Target, an XRE family transcriptional regulator from Bacillota: MISYKPFQKLLIDRDIKKQELLKLTGISSATMAKLNTNEYVSLEVIDKICSVLNCQPGDLLEHIPEQNDR

Starting binder, a nanobody (VHH): QVQLVESGGGSVQAGGSLRLSCAASGSTLSDYTIGWFRQAPGKEREGVAALNLGDGSTYYANSVKGRFTVSLDNAKNTVYLQMNSLKPEDTALYYCAAASFNVRYLLKLTTSGYWGQGTQVTVSA

Predicted complex (target, then binder):
Amino acid sequence: MISYKPFQKLLIDRDIKKQELLKLTGISSATMAKLNTNEYVSLEVIDKICSVLNCQPGDLLEHIPEQNDR
Amino acid sequence: QVQLVESGGGSVQAGGSLRLSCAASGSTLSDYTIGWFRQAPGKEREGVAALNLGDGSTYYANSVKGRFTVSLDNAKNTVYLQMNSLKPEDTALYYCAAASFNVRYLLKLTTSGYWGQGTQVTVSA
Repeated sequence: MISYKPFQKLLIDRDIKKQELLKLTGISSATMAKLNTNEYVSLEVIDKICSVLNCQPGDLLEHIPEQNDR
Repeated sequence: QVQLVESGGGSVQAGGSLRLSCAASGSTLSDYTIGWFRQAPGKEREGVAALNLGDGSTYYANSVKGRFTVSLDNAKNTVYLQMNSLKPEDTALYYCAAASFNVRYLLKLTTSGYWGQGTQVTVSA
């Protein structure tokens, strides 16, 4: 699965208000809700966020391997 | 966390010059862009110029291109706004702000980031 926990931490650490980020990126509040709940978003959304924040995709997301019961 | 202190405001006659300073302190300053903003009485705040502390890139509002210049003294973590050919319309309270945005977006800043208290610039005819 994909986690956007790195994105959420970045917003807190740099005092970035989500509503302002929506305004500057043009992404919808529905898309922001997907980021909050680790749902999949398009790479276009990731690209828009990176443009505004001057960062790389790897700063916004991480891969969480699925763990099997043992 | 970033702290900003503006200085250098004052009164000058039209055609004159002033230099404003924005002294920044805090952690991870290279992640931030410093922007200059101004607000005249009865008007909305507007972005004037920005400089990224990491790469030195700059961005200017069209209303000040050719008259205002931002620069960085890296040793002092201080961003300067050199204002030349001043007009009465430049009269405003000037502040700096820091946010982790690309320079092209910083002049649109409204709520995010850290803000200074401001310094008054008055240009008389």

Residues are numbered sequentially along each chain, not by an antibody scheme. The site on the target has two parts: Asp13 to Leu24, where a loop at Asp15, Ile16 and Lys17 links helical segments, and Cys50 to Cys55, where a helix ends in a loop. The nanobody reaches it mainly through CDR3, with help from CDR1.

Every structure and binding effect described here is computed, not measured. Each mutant is made from, and compared with, the best design so far, called the incumbent. All changes are in the binder.

## Mutant 1

Q: In CDR3, Asn102 makes a backbone hydrogen bond with the target's Val52, and Thr111 bonds to the target's Glu20. What do N102R and T111S do?

A: Predicted affinity rises, and this mutant becomes the incumbent. Ser111 still holds Glu20. Arg102 keeps the Val52 bond and also reaches the target backbone at Cys50, Leu53 and Cys55. A helix end exposes carbonyl oxygens that suit a long, positive side chain, a plausible source of the gain, though neither change is tested alone.

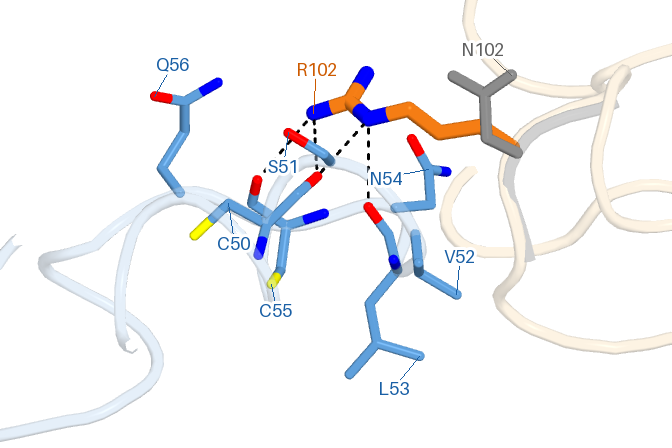
N102R beside target residues Cys50 to Gln56, with the old side chain gray, the new one orange and the target blue. Only one of the repeated predictions is pictured each time, with dashes for its possible hydrogen bonds; the description keeps to bonds found in a majority of the models.

## Mutant 2

Q: Arg102 binds the target's helix end, while Lys108 and Thr110, also in CDR3, touch its Leu24 and Glu20 respectively. How do R102N, K108T and T110Y fare?

A: The mutant ranks far worse and cannot be placed reliably on the target. Asparagine probably falls short of the carbonyls, and tyrosine may be too long to bond to Glu20 as threonine does.

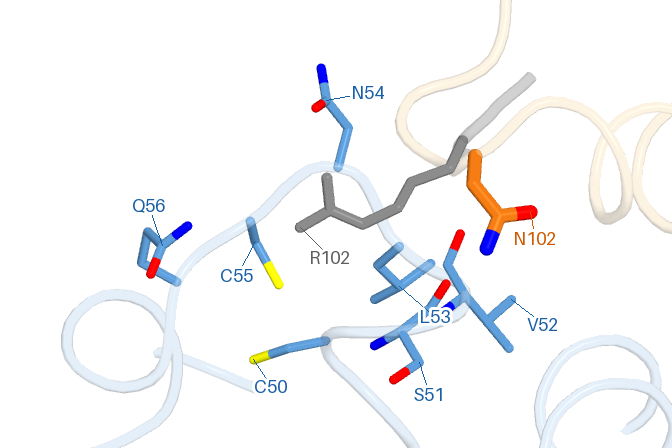
R102N overlaid on the incumbent's pose, near target residues Cys50 to Gln56.

## Mutant 3

Q: Tyr32 in CDR1 rests against the target's Arg14. Ser112 in CDR3 touches the target's Ile16 and hydrogen-bonds to its Glu20 and Lys17 backbone. What follows from Y32R and S112A?

A: Binding is predicted to be much weaker, with no dependable pose. Either change could be responsible: Arg32 brings like charges together, and Ala112 lacks the bonding hydroxyl.

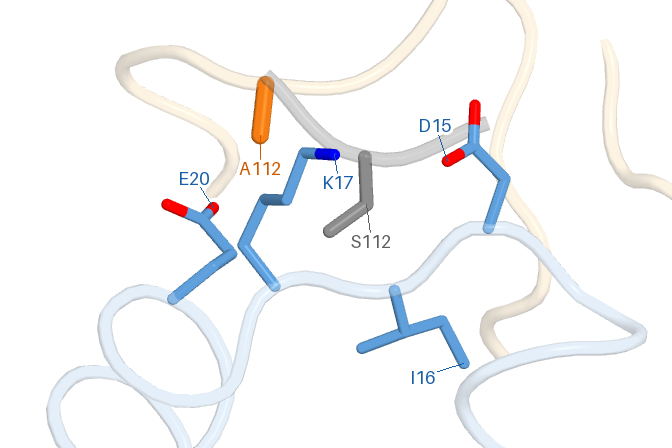
S112A with target Asp15, Ile16, Lys17 and Glu20.

## Mutant 4

Q: Asp31 in CDR1 forms a salt bridge with the target's Arg14. In CDR3, Leu109 grazes target Glu20, and Tyr114 touches target Asp15 and bonds to the Asp13 backbone. What about D31F, L109V and Y114H?

A: Together they are expected to enhance affinity, giving a new incumbent. Phe31 lies against Arg14 without the salt bridge, Val109 makes fuller contact with Glu20, and His114 only brushes Asp15. An aromatic ring can pair well with arginine, so better packing may outweigh the lost polar bonds, but no single change can be credited.

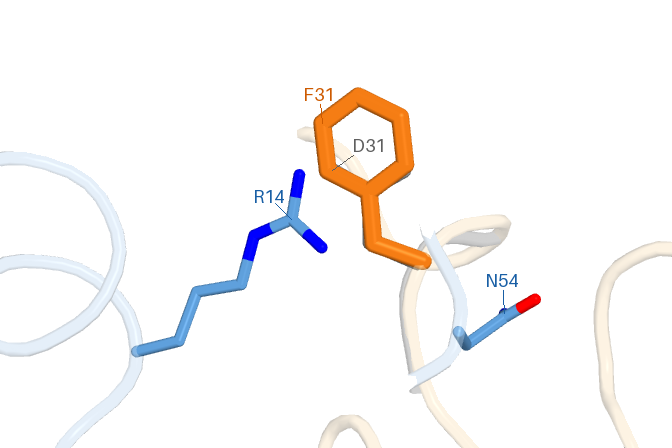
D31F with target Arg14 and Asn54.

## Mutant 5

Q: Arg102 bonds to the target's helix end, and Ser112 to its Lys17 backbone and Glu20. What happens with R102S and S112T?

A: Predicted affinity falls sharply. Ser102 bonds to the target's Ser51 backbone but misses Cys50, Leu53 and Cys55. Thr112 touches Glu20 without serine's hydrogen bonds, and the binder's Phe31 and Ser100 lose their backbone bonds to target Asn54. Position 102 seems to need reach, while at 112 even an added methyl group may interfere.

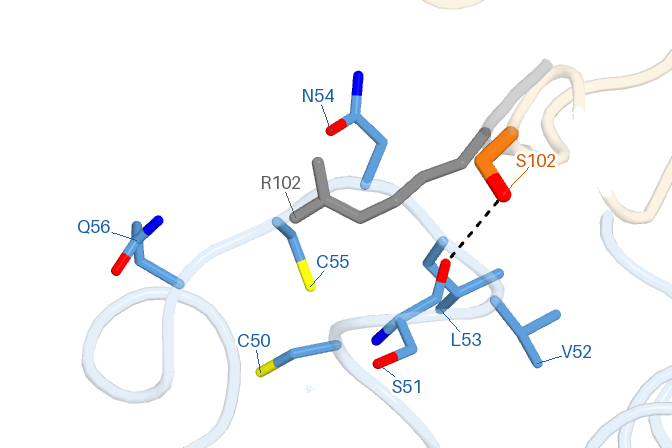
R102S with target residues Cys50 to Gln56.

## Mutant 6

Q: Phe101 in CDR3 sits among the target's Ile16, Leu24, Val52 and Leu53, and Ser112 bonds to its Glu20. What is the effect of F101W and S112L?

A: The pair is expected to hurt badly, and the binder's placement becomes uncertain. Tryptophan may overfill the hydrophobic patch, and leucine has no hydroxyl to offer Glu20.

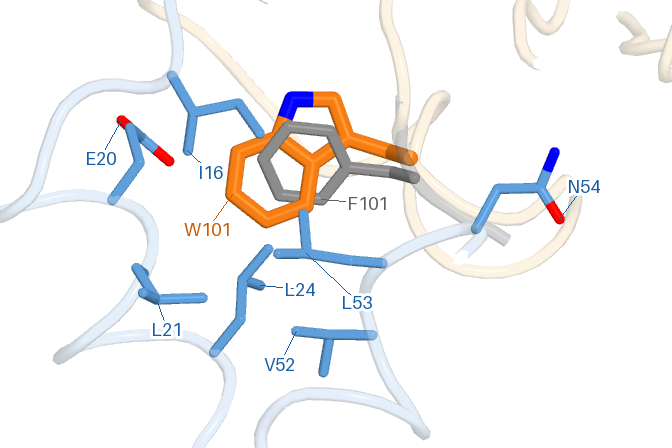
F101W with target Ile16, Leu24, Val52 and Leu53.

## Mutant 7

Q: Ser100 in CDR3 hydrogen-bonds to the target's Arg14 and Asn54 backbone, and Arg102 to its helix end. How do S100A and R102N compare?

A: This mutant is predicted to bind much more weakly. Ala100 touches target Arg14 and Ile16 but makes neither of serine's bonds, and Asn102 retains only the backbone link to target Val52. The thinner hydrogen-bond network probably explains the drop.

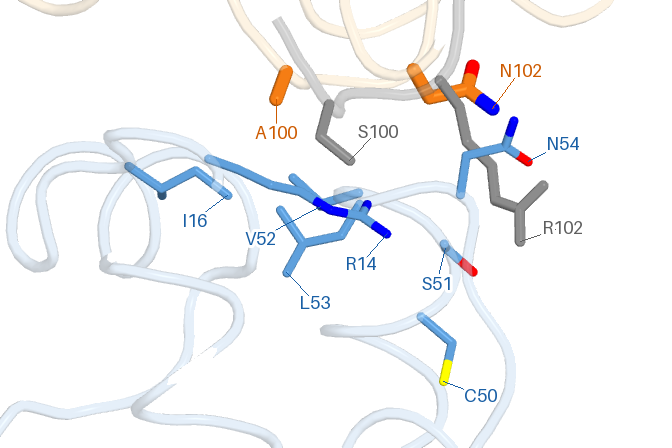
R102N and S100A with target Arg14, Ile16 and Cys50 to Asn54.

## Mutant 8

Q: Arg102 engages the target's helix end, and Ser111 holds its Glu20 by both backbone and side chain. What do R102N and S111G do?

A: They are expected to reduce affinity greatly. Asn102 and Gly111 keep only their backbone bonds, to target Val52 and Glu20 respectively, and the binder's Phe31 and Ser100 again lose their bonds to target Asn54. Backbone contacts alone appear insufficient here.

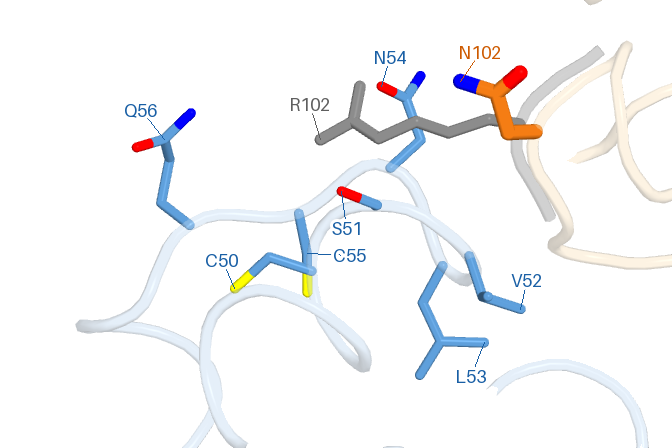
R102N with target residues Cys50 to Gln56.

## Mutant 9

Q: Phe101 covers the target's hydrophobic patch, and Ser111 bonds to its Glu20. Where do F101S and S111K rank?

A: They rank far worse, with no trustworthy pose. Serine would leave the patch largely uncovered. Lysine complements glutamate in charge, but is probably too long to replace a close hydroxyl bond.

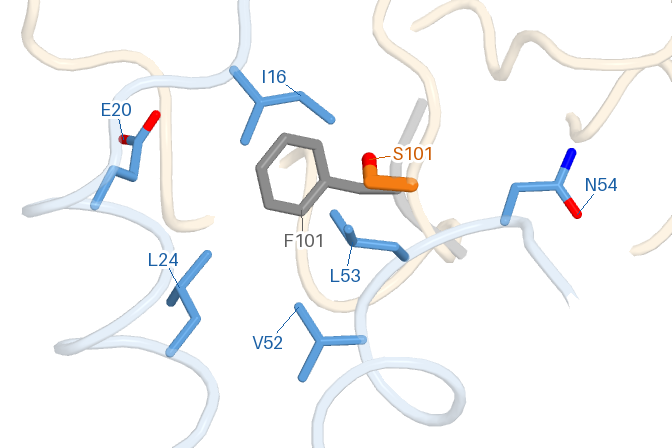
F101S overlaid on the incumbent's pose, near target Ile16, Leu24, Val52 and Leu53.

## Mutant 10

Q: Ser30 in CDR1 grazes target Asn54. In CDR3, Tyr105 leans on target Ser51 and Val52, and Gly113 pairs backbones with target Asp15. What comes of S30H, Y105L and G113Y?

A: Predicted affinity drops steeply, and the complex is not modelled with confidence. Tyrosine may not fit where glycine meets the target backbone, and Leu105 gives up a broad ring, but the causes cannot be separated.

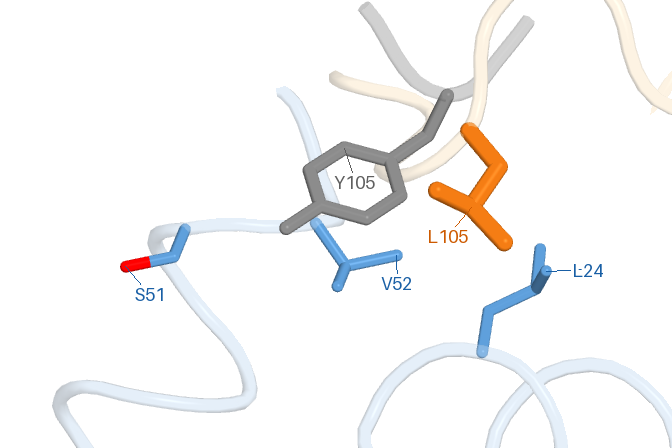
Y105L overlaid on the incumbent's pose, near target Leu24, Ser51 and Val52.

## Mutant 11

Q: Thr110, Ser111 and Ser112 all hydrogen-bond to the target's Glu20. What happens with T110Y, S111H and S112Y?

A: Much weaker binding is predicted, and no reliable pose emerges. The new side chains can all donate hydrogen bonds, but their rings probably crowd a turn that wraps closely around the carboxylate.

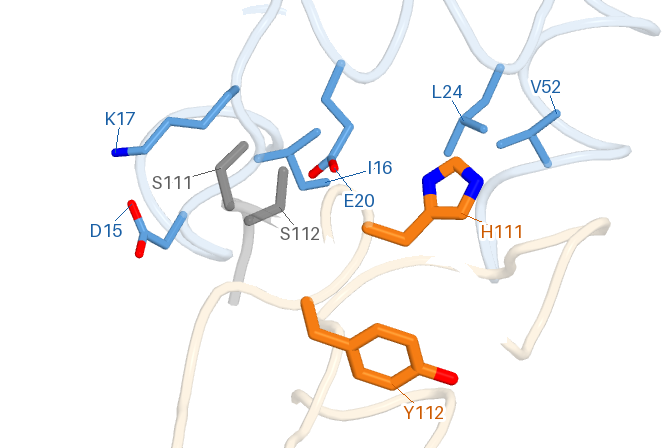
S111H and S112Y overlaid on the incumbent's pose, near target Asp15 to Lys17 and Glu20.

## Mutant 12

Q: Ser100 bonds to target Arg14 and Asn54, Tyr105 touches target Ser51 and Val52, and Thr110 holds target Glu20. How do S100L, Y105F and T110Q fare?

A: The mutant ranks far worse, its position on the target unresolved. Replacing small hydroxyl residues at 100 and 110 with longer ones seems a likelier cause than the conservative change at 105.

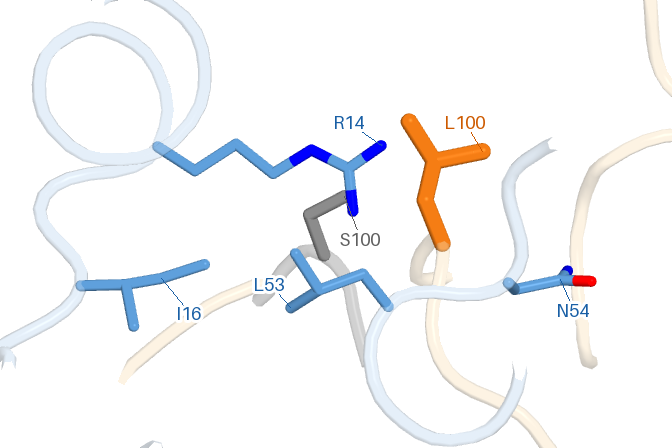
S100L with target Arg14, Ile16, Leu53 and Asn54.

## Mutant 13

Q: Thr33 in CDR1 has no steady contact with the target, while Arg102 bonds to the backbone of its Cys50, Val52, Leu53 and Cys55. What do T33S and R102K do?

A: The mutant is predicted to bind more tightly and takes over as incumbent. Lys102 gives up Cys55 but keeps the other bonds. Target Asn54 gains hydrogen bonds from the binder's Ser33, its CDR2 residue Asn52, and the backbone at Phe101 and Lys102. Lysine preserves length and charge, and the slimmer pair may let the loops close around Asn54, though their contributions are not separated.

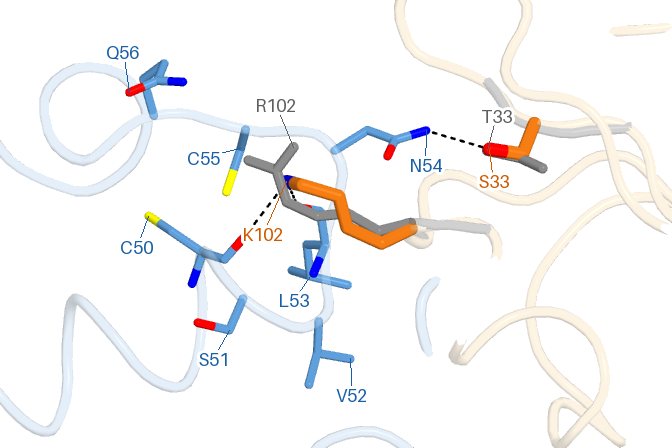
R102K and T33S with target residues Cys50 to Gln56.

## Mutant 14

Q: Tyr32 lies against the target's Arg14, and Val109 against its Glu20. What is the effect of Y32R and V109F?

A: A large loss of affinity is predicted, with no dependable pose. Repulsion from Arg14 would fit both mutants carrying Y32R, although Phe109 could also crowd the turn around Glu20.

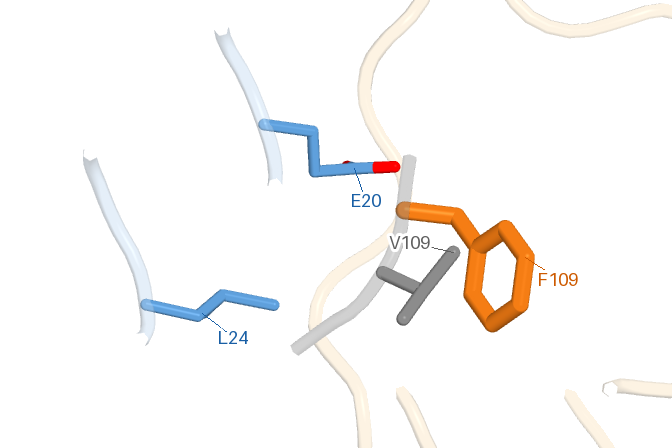
V109F overlaid on the incumbent's pose, near target Glu20 and Leu24.

## Mutant 15

Q: Ser100 bonds to target Arg14 and Asn54, Tyr105 touches target Val52, and Val109 touches target Glu20. What about S100Y, Y105F and V109R?

A: These changes are expected to hurt greatly, and the binder cannot be placed with confidence. Tyrosine may be too large for the space between Arg14 and Asn54. Any attraction between Arg109 and Glu20 does not rescue the combination.

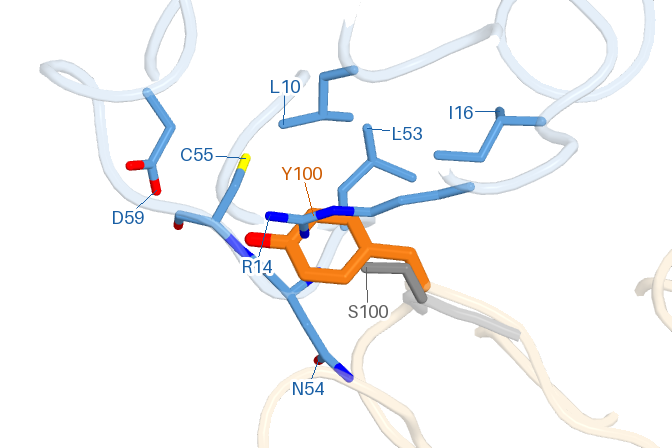
S100Y overlaid on the incumbent's pose, near target Arg14, Ile16, Leu53 and Asn54.

## Mutant 16

Q: Phe31 rests on the target's Arg14, and Ser112 bonds to its Lys17 backbone and Glu20. What follows from F31A and S112D?

A: Predicted affinity falls a long way, leaving the pose uncertain. Alanine removes the ring beside Arg14, and aspartate probably repels Glu20.

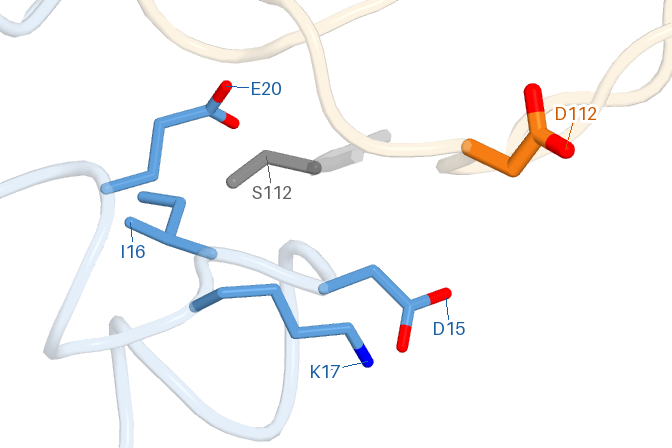
S112D overlaid on the incumbent's pose, near target Asp15, Ile16, Lys17 and Glu20.

## Mutant 17

Q: Phe31 contacts the target's Arg14, while Thr110 and Ser111 hold its Glu20. Where do F31V, T110E and S111I rank?

A: They rank far below the incumbent, without a reliable pose. Neither glutamate nor isoleucine supplies the hydroxyl that Glu20 seems to need, and Glu110 adds a like charge. Valine may also cover Arg14 less well.

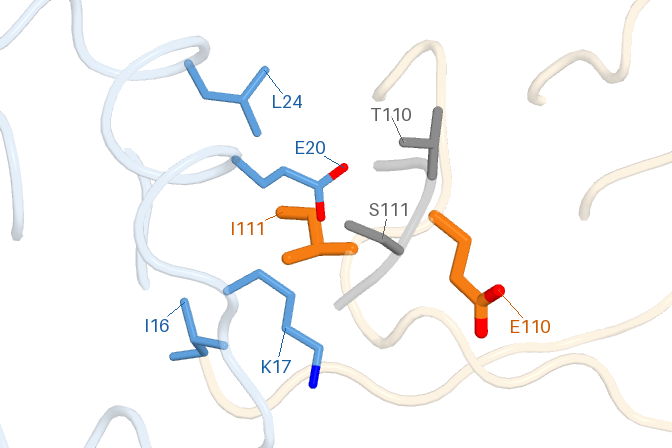
S111I and T110E overlaid on the incumbent's pose, near target Ile16, Lys17, Glu20 and Leu24.

## Mutant 18

Q: Thr110 and Ser112 both bond to the target's Glu20, with Ser112 also reaching its Lys17 backbone. What do T110R and S112D do?

A: They are expected to reduce affinity sharply, and no convincing complex is modelled. Pairing Arg110 with Glu20 and Asp112 with Lys17 looks reasonable on paper, but this site seems to depend on short, precisely placed hydrogen bonds.

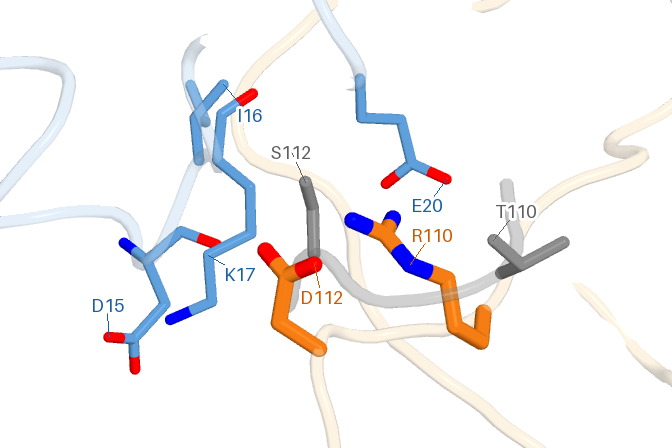
S112D and T110R overlaid on the incumbent's pose, near target Asp15, Ile16, Lys17 and Glu20.

## Mutant 19

Q: Phe101 occupies the target's hydrophobic patch, and Tyr105 touches its Val52. How do F101L and Y105L fare?

A: The mutant is predicted to bind far more weakly, and its placement is unreliable. Both positions stay hydrophobic, so the size and flat shape of at least one ring probably matter.

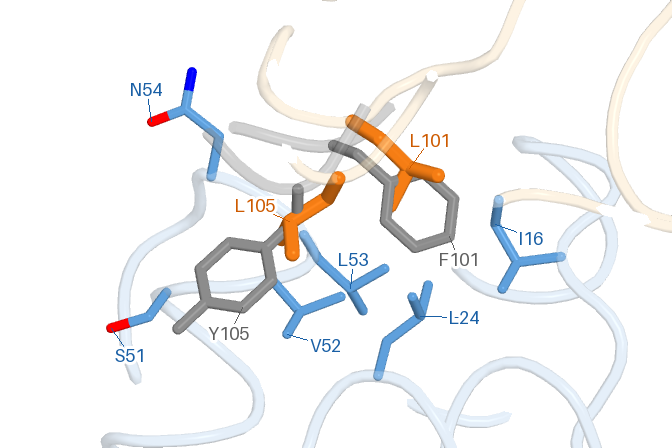
F101L and Y105L with target Ile16, Leu24 and Ser51 to Asn54.

## The final design

Mutant 13 is the best overall, ranking far better than the start and with a confidently predicted interface. Relative to the start it carries D31F, T33S, N102K, L109V, T111S and Y114H.

Final sequence: QVQLVESGGGSVQAGGSLRLSCAASGSTLSFYSIGWFRQAPGKEREGVAALNLGDGSTYYANSVKGRFTVSLDNAKNTVYLQMNSLKPEDTALYYCAAASFKVRYLLKVTSSGHWGQGTQVTVSA

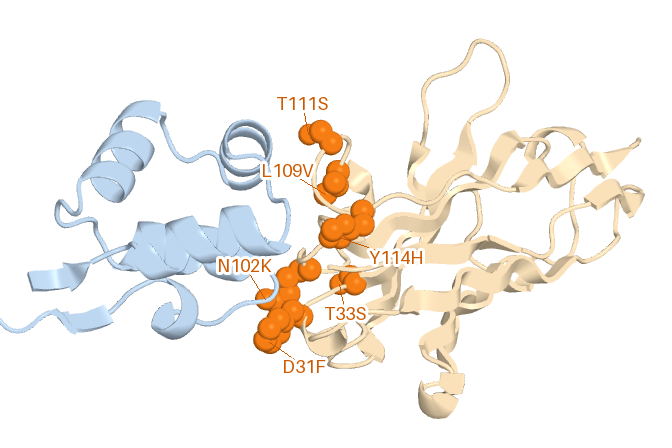
The whole final complex, with the target pale blue, the binder pale orange and side chains that differ from the start as orange spheres.

## What this target wants

The predictions favor phenylalanine at binder position 101, on the target's Ile16, Leu24, Val52 and Leu53, with Tyr105 alongside. At 102 they favor a long, positive side chain, lysine or arginine, that reaches the backbone at the target's helix end. Target Glu20 is best met by small hydroxyl residues, the binder's Thr110, Ser111 and Ser112, followed by Gly113 against target Asp15. The binder's Phe31, Tyr32 and Ser100 surround target Arg14, while its Ser33, Asn52 and nearby backbone hold target Asn54.

The predictions argue against short side chains at 102, bulk or charge at 110 to 112, arginine at 32, and replacing Ser100 or Phe101. Since every mutant combines changes, these preferences are inferred from recurring patterns rather than established one position at a time.